# Reading a nanobody interface on Pseudomonas type II secretion system protein H

Our starting design is a 125-residue nanobody (VHH), modelled against type II secretion system protein H from Pseudomonas.

Target: MMFALGVLSLLTHQGLTAYGKFSEELHLSATARELALALRGARNQAALRHQAVLVRPLEEDWGKGWRVILEHDGELLQEHRLGKPLRIATTSDRVVRFSARGAPLGVGFVGTTLDICPRTTLDSRHQVVLSPSGRVSLRSDEGRRCARG

Starting design: QVQLVESGGGLVQAGGSLRLSCAASGRTYAIYMIGWFRQAPGKEREFVAAIKWESGNTYYADSVKGRFTISRDNAKNTVYLQMNSLKPEDTAVYYCAATFSAPYGTFIESDINYWGQGTQVTVSS

Folding the sequences together gives this model.
Amino acid sequence: MMFALGVLSLLTHQGLTAYGKFSEELHLSATARELALALRGARNQAALRHQAVLVRPLEEDWGKGWRVILEHDGELLQEHRLGKPLRIATTSDRVVRFSARGAPLGVGFVGTTLDICPRTTLDSRHQVVLSPSGRVSLRSDEGRRCARG
Amino acid sequence: QVQLVESGGGLVQAGGSLRLSCAASGRTYAIYMIGWFRQAPGKEREFVAAIKWESGNTYYADSVKGRFTISRDNAKNTVYLQMNSLKPEDTAVYYCAATFSAPYGTFIESDINYWGQGTQVTVSS
Repeated sequence: MMFALGVLSLLTHQGLTAYGKFSEELHLSATARELALALRGARNQAALRHQAVLVRPLEEDWGKGWRVILEHDGELLQEHRLGKPLRIATTSDRVVRFSARGAPLGVGFVGTTLDICPRTTLDSRHQVVLSPSGRVSLRSDEGRRCARG
Repeated sequence: QVQLVESGGGLVQAGGSLRLSCAASGRTYAIYMIGWFRQAPGKEREFVAAIKWESGNTYYADSVKGRFTISRDNAKNTVYLQMNSLKPEDTAVYYCAATFSAPYGTFIESDINYWGQGTQVTVSS
């Protein structure tokens, strides 16, 4: 009786923990994919419209989501708000800009990496990489960290 | 697009106070920073104060620190410049300005997307 209840309690705990980790990983990977799509879409819209496009974090925090707008008149192209905020850190600029030809803009721009981390750790599980050419790549490199927030 | 309408300018004695208002309308969700520049006769337009639209962080020119306070009312999409201890040197046309991005981290004239019409502030001795 006591051994069987102990085993059941251990299995229940392990199942809840595994579900939590799986659910968190799904959220991290989905967020990385949505951000990459938003950056690619912003680049395409800038080229199609021949107008500069901004991708800005909501409330100055990429972990809360982002907004895509036309730079010239502020028209909203897309807004993506994260219901469960994450920790997302960048290597350079707080805004991503695309020129009217779809090229990334910025002083001394050499590429931008957005590291996507769980709220509870600084381990970067996914990275969205914007190259100087405007190519957006998804990565899952180990050893990267978000800045302490 | 965004429209900016200033109000509250006028004539005041040195040492006095004025409060400028800038009402923003239109696509106000696009505003990243909003604030004031001023231009005295025969001088170049200069930065006075700015506030980040969403976070509320404030920035001031050295010449006005401690005397001017920028604030905002989120419900009214309005930004205020409380100007205290006014000096004759503060006499200028004050322009409200908004930008959709600050790629260099500062509120600079070349990044401004929209300007108000300006309001005159005159400080008499």

Numbering runs sequentially along each chain, not by an antibody scheme. Residues are the binder's unless labelled as the target's. All structures and binding effects here are computed estimates, not measurements.

In CDR1, Arg27 forms a salt bridge with target Asp73, while Tyr29 lies against target Gly74 and Leu76 and hydrogen-bonds to their backbone. Tyr32 and CDR2's Lys52 and Ser55 meet target Glu60. In CDR3, Phe100 covers target Glu71, Asp73 and Gly74. The backbones of Tyr29, Ala30 and Phe100 hydrogen-bond to target Arg56.

Each design modifies the template, meaning the best design so far, and is compared with it.

## p.Tyr32Phe and p.Tyr114Leu

Q: Does predicted binding survive p.Tyr32Phe and p.Tyr114Leu intact?

A: Yes, it is about the same, and the template stays. In CDR1, Phe32 still rests against target Glu60, so the hydroxyl seems dispensable. In CDR3, Leu114 gives up tyrosine's hydrogen bond to the backbone of target His72, and framework Gln1 loses its backbone bond to target Asp73, at little apparent cost.

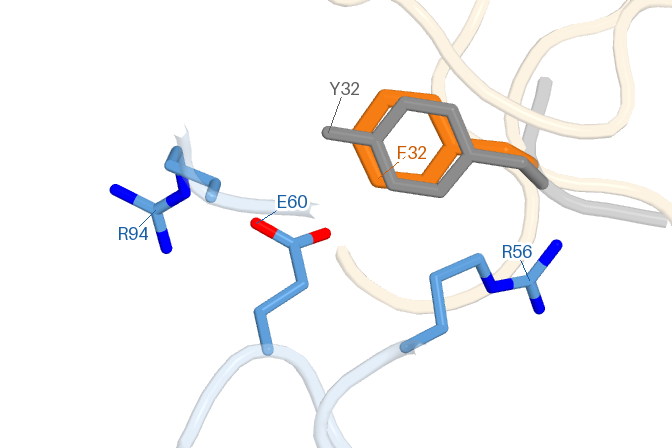
p.Tyr32Phe near target Arg56, Glu60 and Arg94, with the old side chain gray, the new orange and target residues blue. Here and below, any dashes link polar atoms that lie close in one sampled model; the text counts only contacts that most of the models share.

## p.Tyr29Asp, p.Ser55Thr and p.Ser101Ala

Q: What consequence do p.Tyr29Asp, p.Ser55Thr and p.Ser101Ala have for binding?

A: Predicted binding becomes far weaker, with no reliable placement on the target. Aspartate probably cannot replace Tyr29's broad contact with target Gly74 and Leu76. However, Ser55's bond to target Glu60 and CDR3 Ser101's contact with target Leu54 are also at stake.

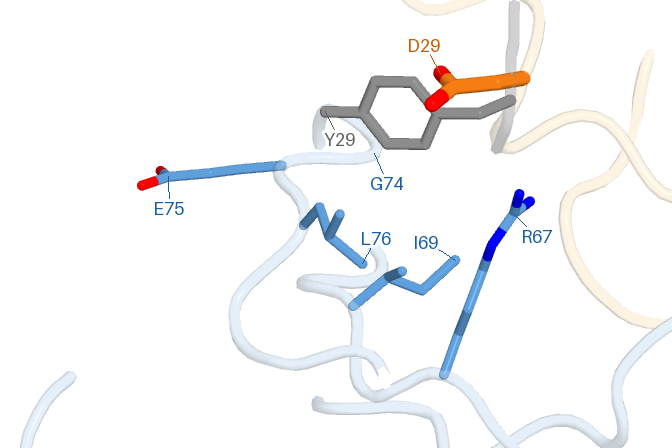
p.Tyr29Asp near target Arg67, Gly74 and Leu76.

## p.Lys52Arg and p.Thr106Arg

Q: What's the verdict on p.Lys52Arg and p.Thr106Arg?

A: Favourable: predicted binding improves, and this becomes the template. Arg52 keeps the salt bridge to target Glu60, without lysine's close approach to positively charged target Arg94 in this model. Its broad guanidinium group may suit the carboxylate better. CDR3 position 106 makes no lasting contact before or after, though we cannot exclude a contribution.

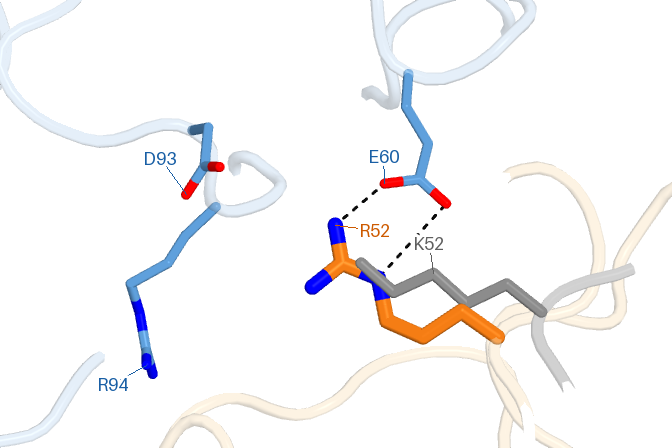
p.Lys52Arg near target Glu60, Asp93 and Arg94.

## p.Glu54Asp and p.Ser55Ala

Q: Can you identify the impact of p.Glu54Asp and p.Ser55Ala on binding strength?

A: Predicted strength increases, and both substitutions join the template. In CDR2, Asp54 leans against target Glu59, where glutamate bonded to the backbone. Ala55 loses the hydroxyl bond to target Glu60 but keeps its backbone bond. Ile31's backbone replaces Tyr29's in bonding to target Arg56. Smaller side chains may seat the loop better, but the contacts do not clearly explain the gain.

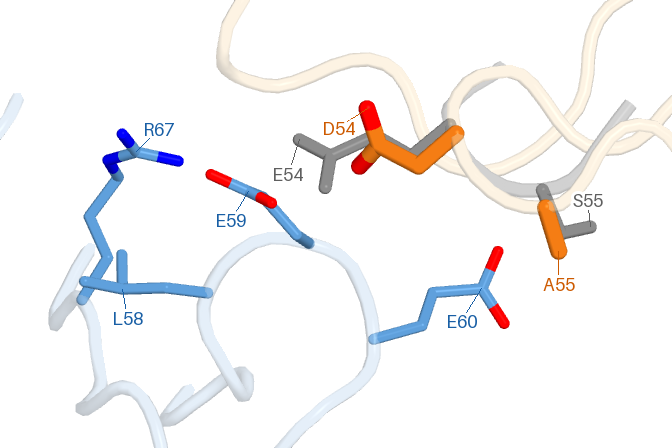
p.Glu54Asp and p.Ser55Ala near target Glu59, Glu60 and Arg67.

## p.Ser101Gly, p.Pro103Ser and p.Tyr104Pro

Q: Compared with the template, do p.Ser101Gly, p.Pro103Ser and p.Tyr104Pro improve binding?

A: Yes, predicted binding improves, and all three CDR3 substitutions carry forward. Gly101 gives up serine's bond to target Glu71 and only grazes target Leu54 and Val95. Ser103 leaves target Arg97, which Ala102 now touches along with target Glu71. Pro104 meets target Val95, whereas tyrosine met target Val107, and Tyr29's backbone gains a bond to target Arg67. Flexible glycine and a relocated, rigid proline plausibly reshape the loop together.

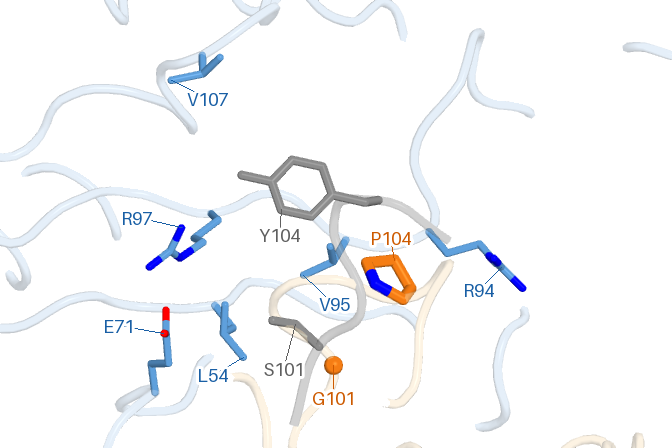
p.Ser101Gly and p.Tyr104Pro near target Leu54, Glu71, Val95 and Val107.

## p.Tyr32Gln and p.Asp54His

Q: Does predicted binding survive p.Tyr32Gln and p.Asp54His intact?

A: No, it weakens greatly. Gln32 only brushes target Glu60, where the ring rested, while His54 still touches target Glu59. Ala102 loses its contacts and Tyr29 its bond to target Arg67. New bonds elsewhere, including Ser103 to target Asp93, apparently cannot compensate.

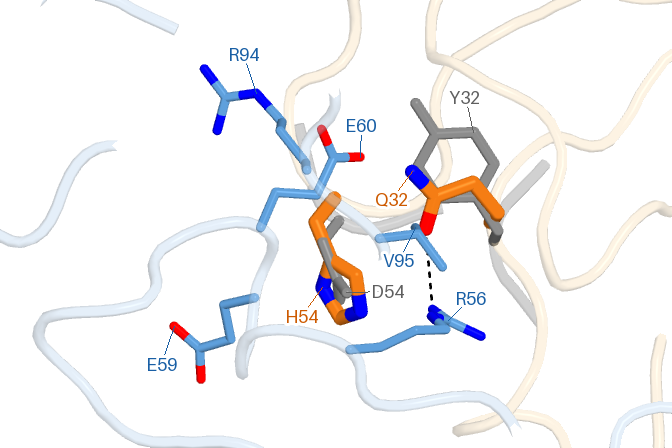
p.Tyr32Gln and p.Asp54His near target Glu59 and Glu60.

## p.Tyr29Ser, p.Tyr32Phe and p.Phe100Ala

Q: What follows for binding from p.Tyr29Ser, p.Tyr32Phe and p.Phe100Ala?

A: Predicted binding becomes far weaker, and no convincing complex emerges. Phe32 was tolerated earlier, so suspicion falls on the lost rings: Tyr29 against target Arg67 and Leu76, and Phe100 against target Asp73 and Gly74. Serine and alanine offer much less surface.

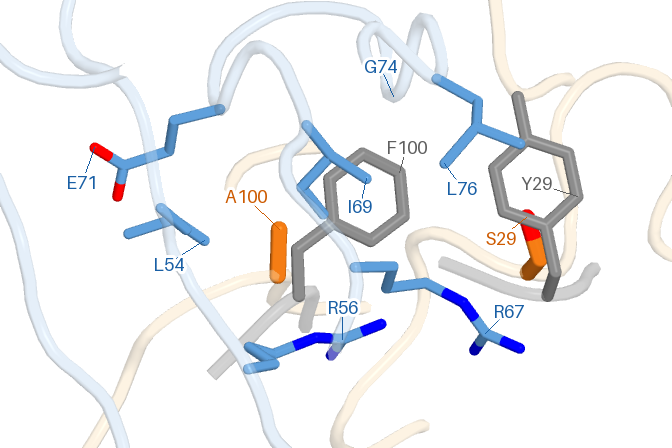
p.Phe100Ala and p.Tyr29Ser near target Arg56, Arg67, Gly74 and Leu76.

## p.Tyr32Gln and p.Phe100Thr

Q: What's the verdict on p.Tyr32Gln and p.Phe100Thr?

A: Unfavourable, with far weaker predicted binding and no trustworthy orientation. Tyr29 alone is apparently insufficient. Short, branched threonine probably cannot cover target Asp73 and Gly74 as Phe100 does, and the ring beside target Glu60 goes too.

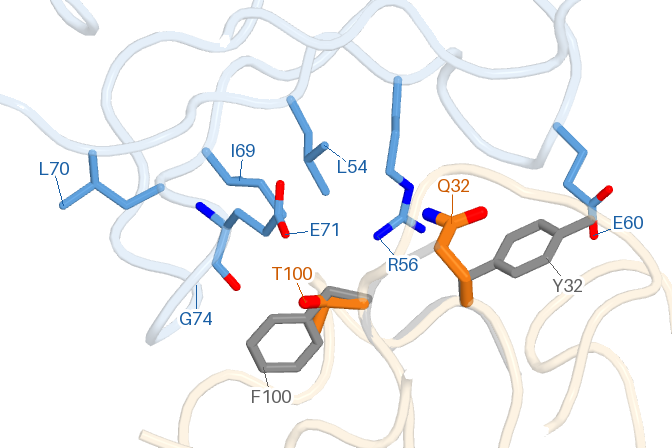
p.Phe100Thr and p.Tyr32Gln, overlaid on the template's pose, near target Arg56, Glu60 and Gly74.

## p.Ile31Glu, p.Arg52Lys and p.Pro104Ser

Q: How do p.Ile31Glu, p.Arg52Lys and p.Pro104Ser affect binding strength?

A: Predicted strength falls sharply, leaving the binder's position uncertain. Lys52 bridged to target Glu60 in the starting design, so it is unlikely to be the whole explanation. Adding charge at CDR1 position 31, whose backbone holds target Arg56, or removing proline from target Val95 may matter more.

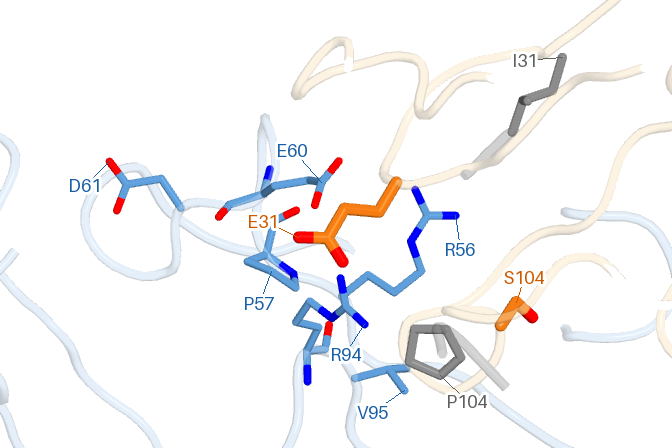
p.Ile31Glu and p.Pro104Ser, overlaid on the template's pose, near target Arg56, Glu60 and Val95.

## p.Ala30Ile, p.Pro104Thr and p.Tyr114Asn

Q: Do p.Ala30Ile, p.Pro104Thr and p.Tyr114Asn improve on the template?

A: No, predicted binding declines greatly. Ile30 keeps the backbone bond to target Arg56 and adds contact with target Ile69 and Gly74. Yet Tyr29 loses its bonds to target Arg67 and Leu76, and Phe100 leaves target Gly74, perhaps through crowding. Thr104 and Asn114 also let go of target Val95 and Asp73, respectively.

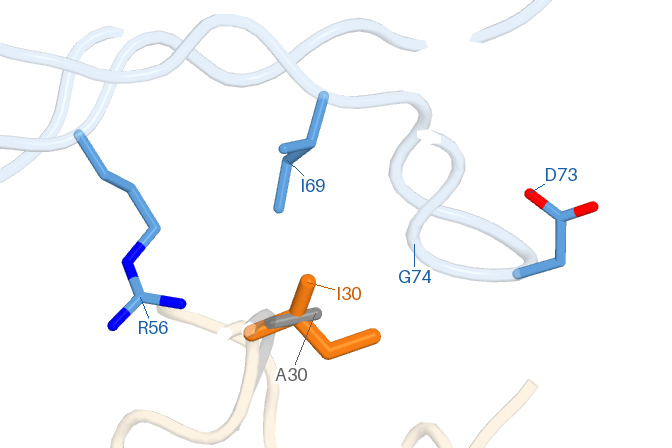
p.Ala30Ile near target Arg56, Ile69 and Gly74.

## p.Tyr29Leu and p.Arg52Ser

Q: Does predicted binding survive p.Tyr29Leu and p.Arg52Ser intact?

A: No, it weakens greatly, with no dependable binding geometry. Leucine is hydrophobic but lacks tyrosine's flat ring and the hydroxyl that reaches the backbone of target Gly74 and Leu76. Serine cannot form the salt bridge to target Glu60. Either loss could contribute.

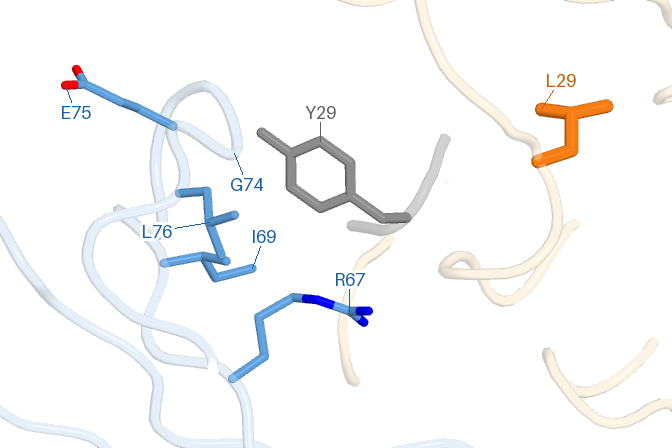
p.Tyr29Leu, overlaid on the template's pose, near target Arg67, Gly74 and Leu76.

## p.Arg52Ser, p.Ala55Ile and p.Gly105Ser

Q: What consequence do p.Arg52Ser, p.Ala55Ile and p.Gly105Ser have?

A: Predicted binding becomes far weaker. Ser52 trades the salt bridge to target Glu60 for a neutral hydrogen bond. This also removes a positive charge that, in the current template, lies near target Arg94. Bulky Ile55 touches target Glu59 and Glu60 but loses the backbone bond. CDR3 position 105 stays unengaged, while Ala102 and Pro104 detach, suggesting a shifted fit.

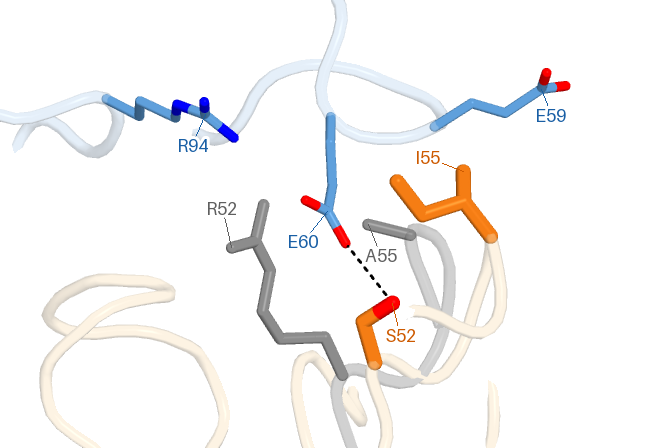
p.Ala55Ile and p.Arg52Ser near target Glu59, Glu60 and Arg94.

## p.Tyr32Lys and p.Tyr114Ile

Q: What's the verdict on p.Tyr32Lys and p.Tyr114Ile?

A: Unfavourable: predicted binding is much weaker. We might expect Lys32 to pair with target Glu60, but it lies against target Val95, and Ala55 loses its bond to target Glu60. Ile114 leaves target Asp73. Since leucine was tolerated at 114, the missing ring at 32 is the likelier cause.

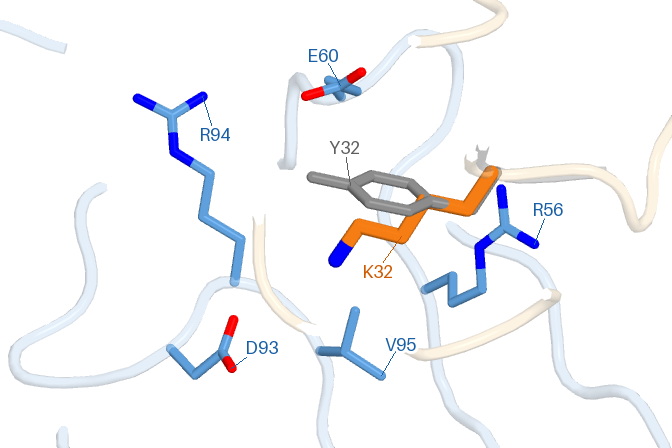
p.Tyr32Lys near target Glu60, Arg94 and Val95.

## p.Arg52Tyr and p.Pro104Gln

Q: Can you identify the impact of p.Arg52Tyr and p.Pro104Gln?

A: Predicted binding strength drops steeply. Tyr52 touches target Glu60 but offers no countercharge. Gln104 exchanges proline's contact with target Val95 for a backbone bond to target Asp93, and Ala102 loses target Glu71 and Arg97. Both charge pairing and CDR3 shape probably suffer.

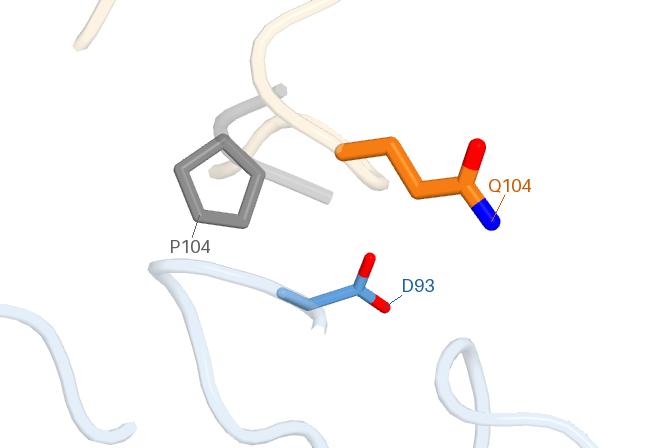
p.Pro104Gln near target Asp93, with the old binder overlaid on the new pose.

## p.Tyr29Asn and p.Gly101Glu

Q: Compared with the template, do p.Tyr29Asn and p.Gly101Glu improve binding?

A: No, predicted binding declines greatly, and no credible arrangement appears. Asparagine can hydrogen-bond but probably lacks tyrosine's reach toward target Gly74 and Leu76. Glu101 adds bulk and charge where glycine skims hydrophobic target Leu54 and Val95.

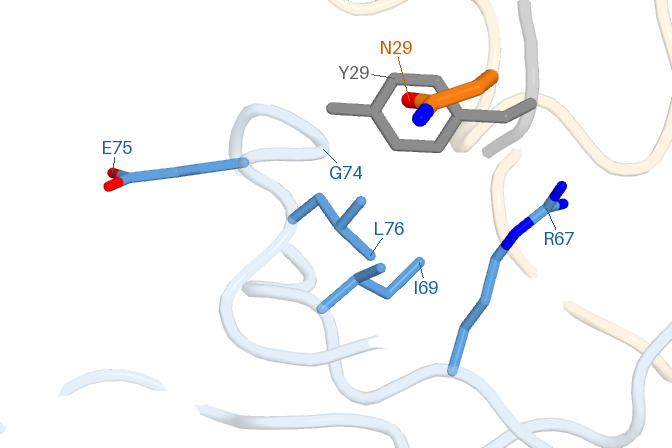
p.Tyr29Asn near target Arg67, Gly74 and Leu76.

## p.Tyr32Phe, p.Arg52Lys and p.Phe100Lys

Q: Does predicted binding survive p.Tyr32Phe, p.Arg52Lys and p.Phe100Lys intact?

A: No, it weakens greatly, and the model cannot place the binder reliably. Phe32 and Lys52 have both contacted target Glu60 before, making Lys100 the main suspect. Despite acidic target Asp73 nearby, a flexible, charged chain seems a poor replacement for the ring.

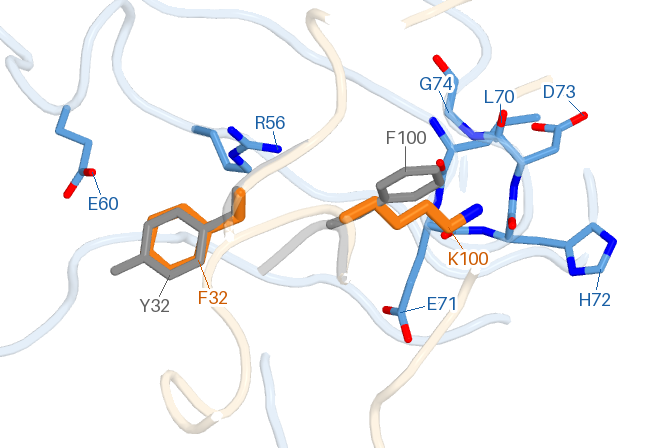
p.Phe100Lys and p.Tyr32Phe, overlaid on the template's pose, near target Glu60, Asp73 and Gly74.

## p.Tyr29Gln, p.Ala30Val and p.Tyr32Leu

Q: What follows for binding from p.Tyr29Gln, p.Ala30Val and p.Tyr32Leu?

A: Predicted binding becomes far weaker, with no well-defined complex. CDR1 loses its rings against target Leu76 and Glu60, while branched Val30 may crowd the backbone bond to target Arg56. These effects cannot be separated.

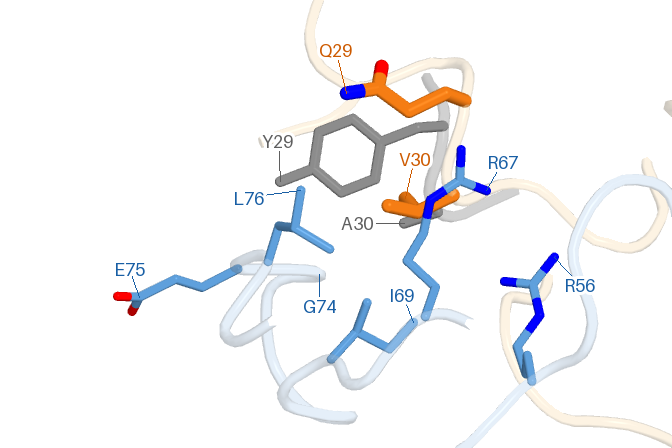
p.Tyr29Gln and p.Ala30Val near target Arg56, Gly74 and Leu76.

## p.Ala30Ser and p.Arg52Asn

Q: What's the verdict on p.Ala30Ser and p.Arg52Asn?

A: Unfavourable, with much weaker predicted binding. Ser30 retains target Arg56 and bonds to the backbone of target Gly74, possibly displacing Tyr29, which loses its bonds there and to target Leu76. Asn52 replaces the salt bridge to target Glu60 with a hydrogen bond, and Ala55's backbone bond disappears.

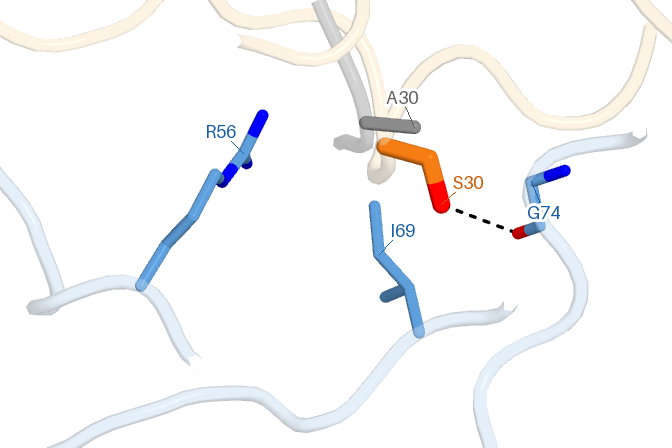
p.Ala30Ser near target Arg56, Ile69 and Gly74.

## What this target wants

The best design carries p.Lys52Arg, p.Glu54Asp, p.Ser55Ala, p.Ser101Gly, p.Pro103Ser, p.Tyr104Pro and p.Thr106Arg. Its modelled interface is confident, and its predicted binding is far better than the starting design's.

Final design: QVQLVESGGGLVQAGGSLRLSCAASGRTYAIYMIGWFRQAPGKEREFVAAIRWDAGNTYYADSVKGRFTISRDNAKNTVYLQMNSLKPEDTAVYYCAATFGASPGRFIESDINYWGQGTQVTVSS

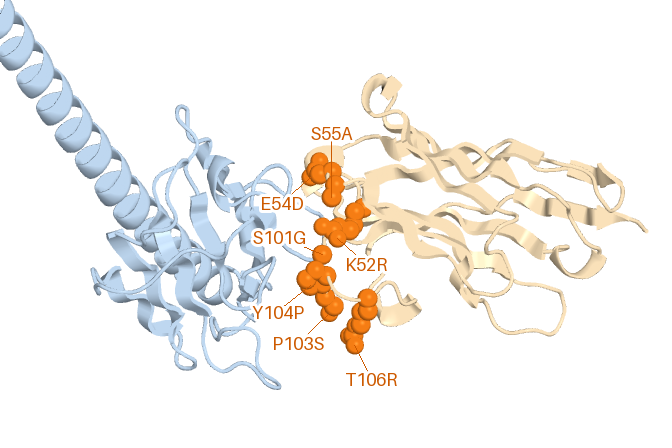
The final complex, with the target pale blue, the binder pale orange and side chains that differ from the start as orange spheres.

Because substitutions came in groups, preferences at single positions remain inferences. The predictions favour aromatic rings around the target loop containing Gly74: tyrosine at 29 and phenylalanine at 100. Every design replacing either loses a reliable placement. Arg27 pairs with target Asp73 throughout the improvement from start to finish, though it is never varied.

At target Glu60, the predictions favour an aromatic residue at 32 and a positive charge at 52, preferably arginine, with compact Asp54 and Ala55 alongside. They also favour Ala30 and Ile31, whose backbones hold target Arg56, and Gly101 with Pro104, a combination that sets CDR3 against target Val95 and Arg97.

They disfavour neutral residues at 52, added bulk at 30, 55 or 101, and polar replacements for Pro104. Above all, they disfavour gaining a new contact at the expense of the existing rings, salt bridges and backbone bonds.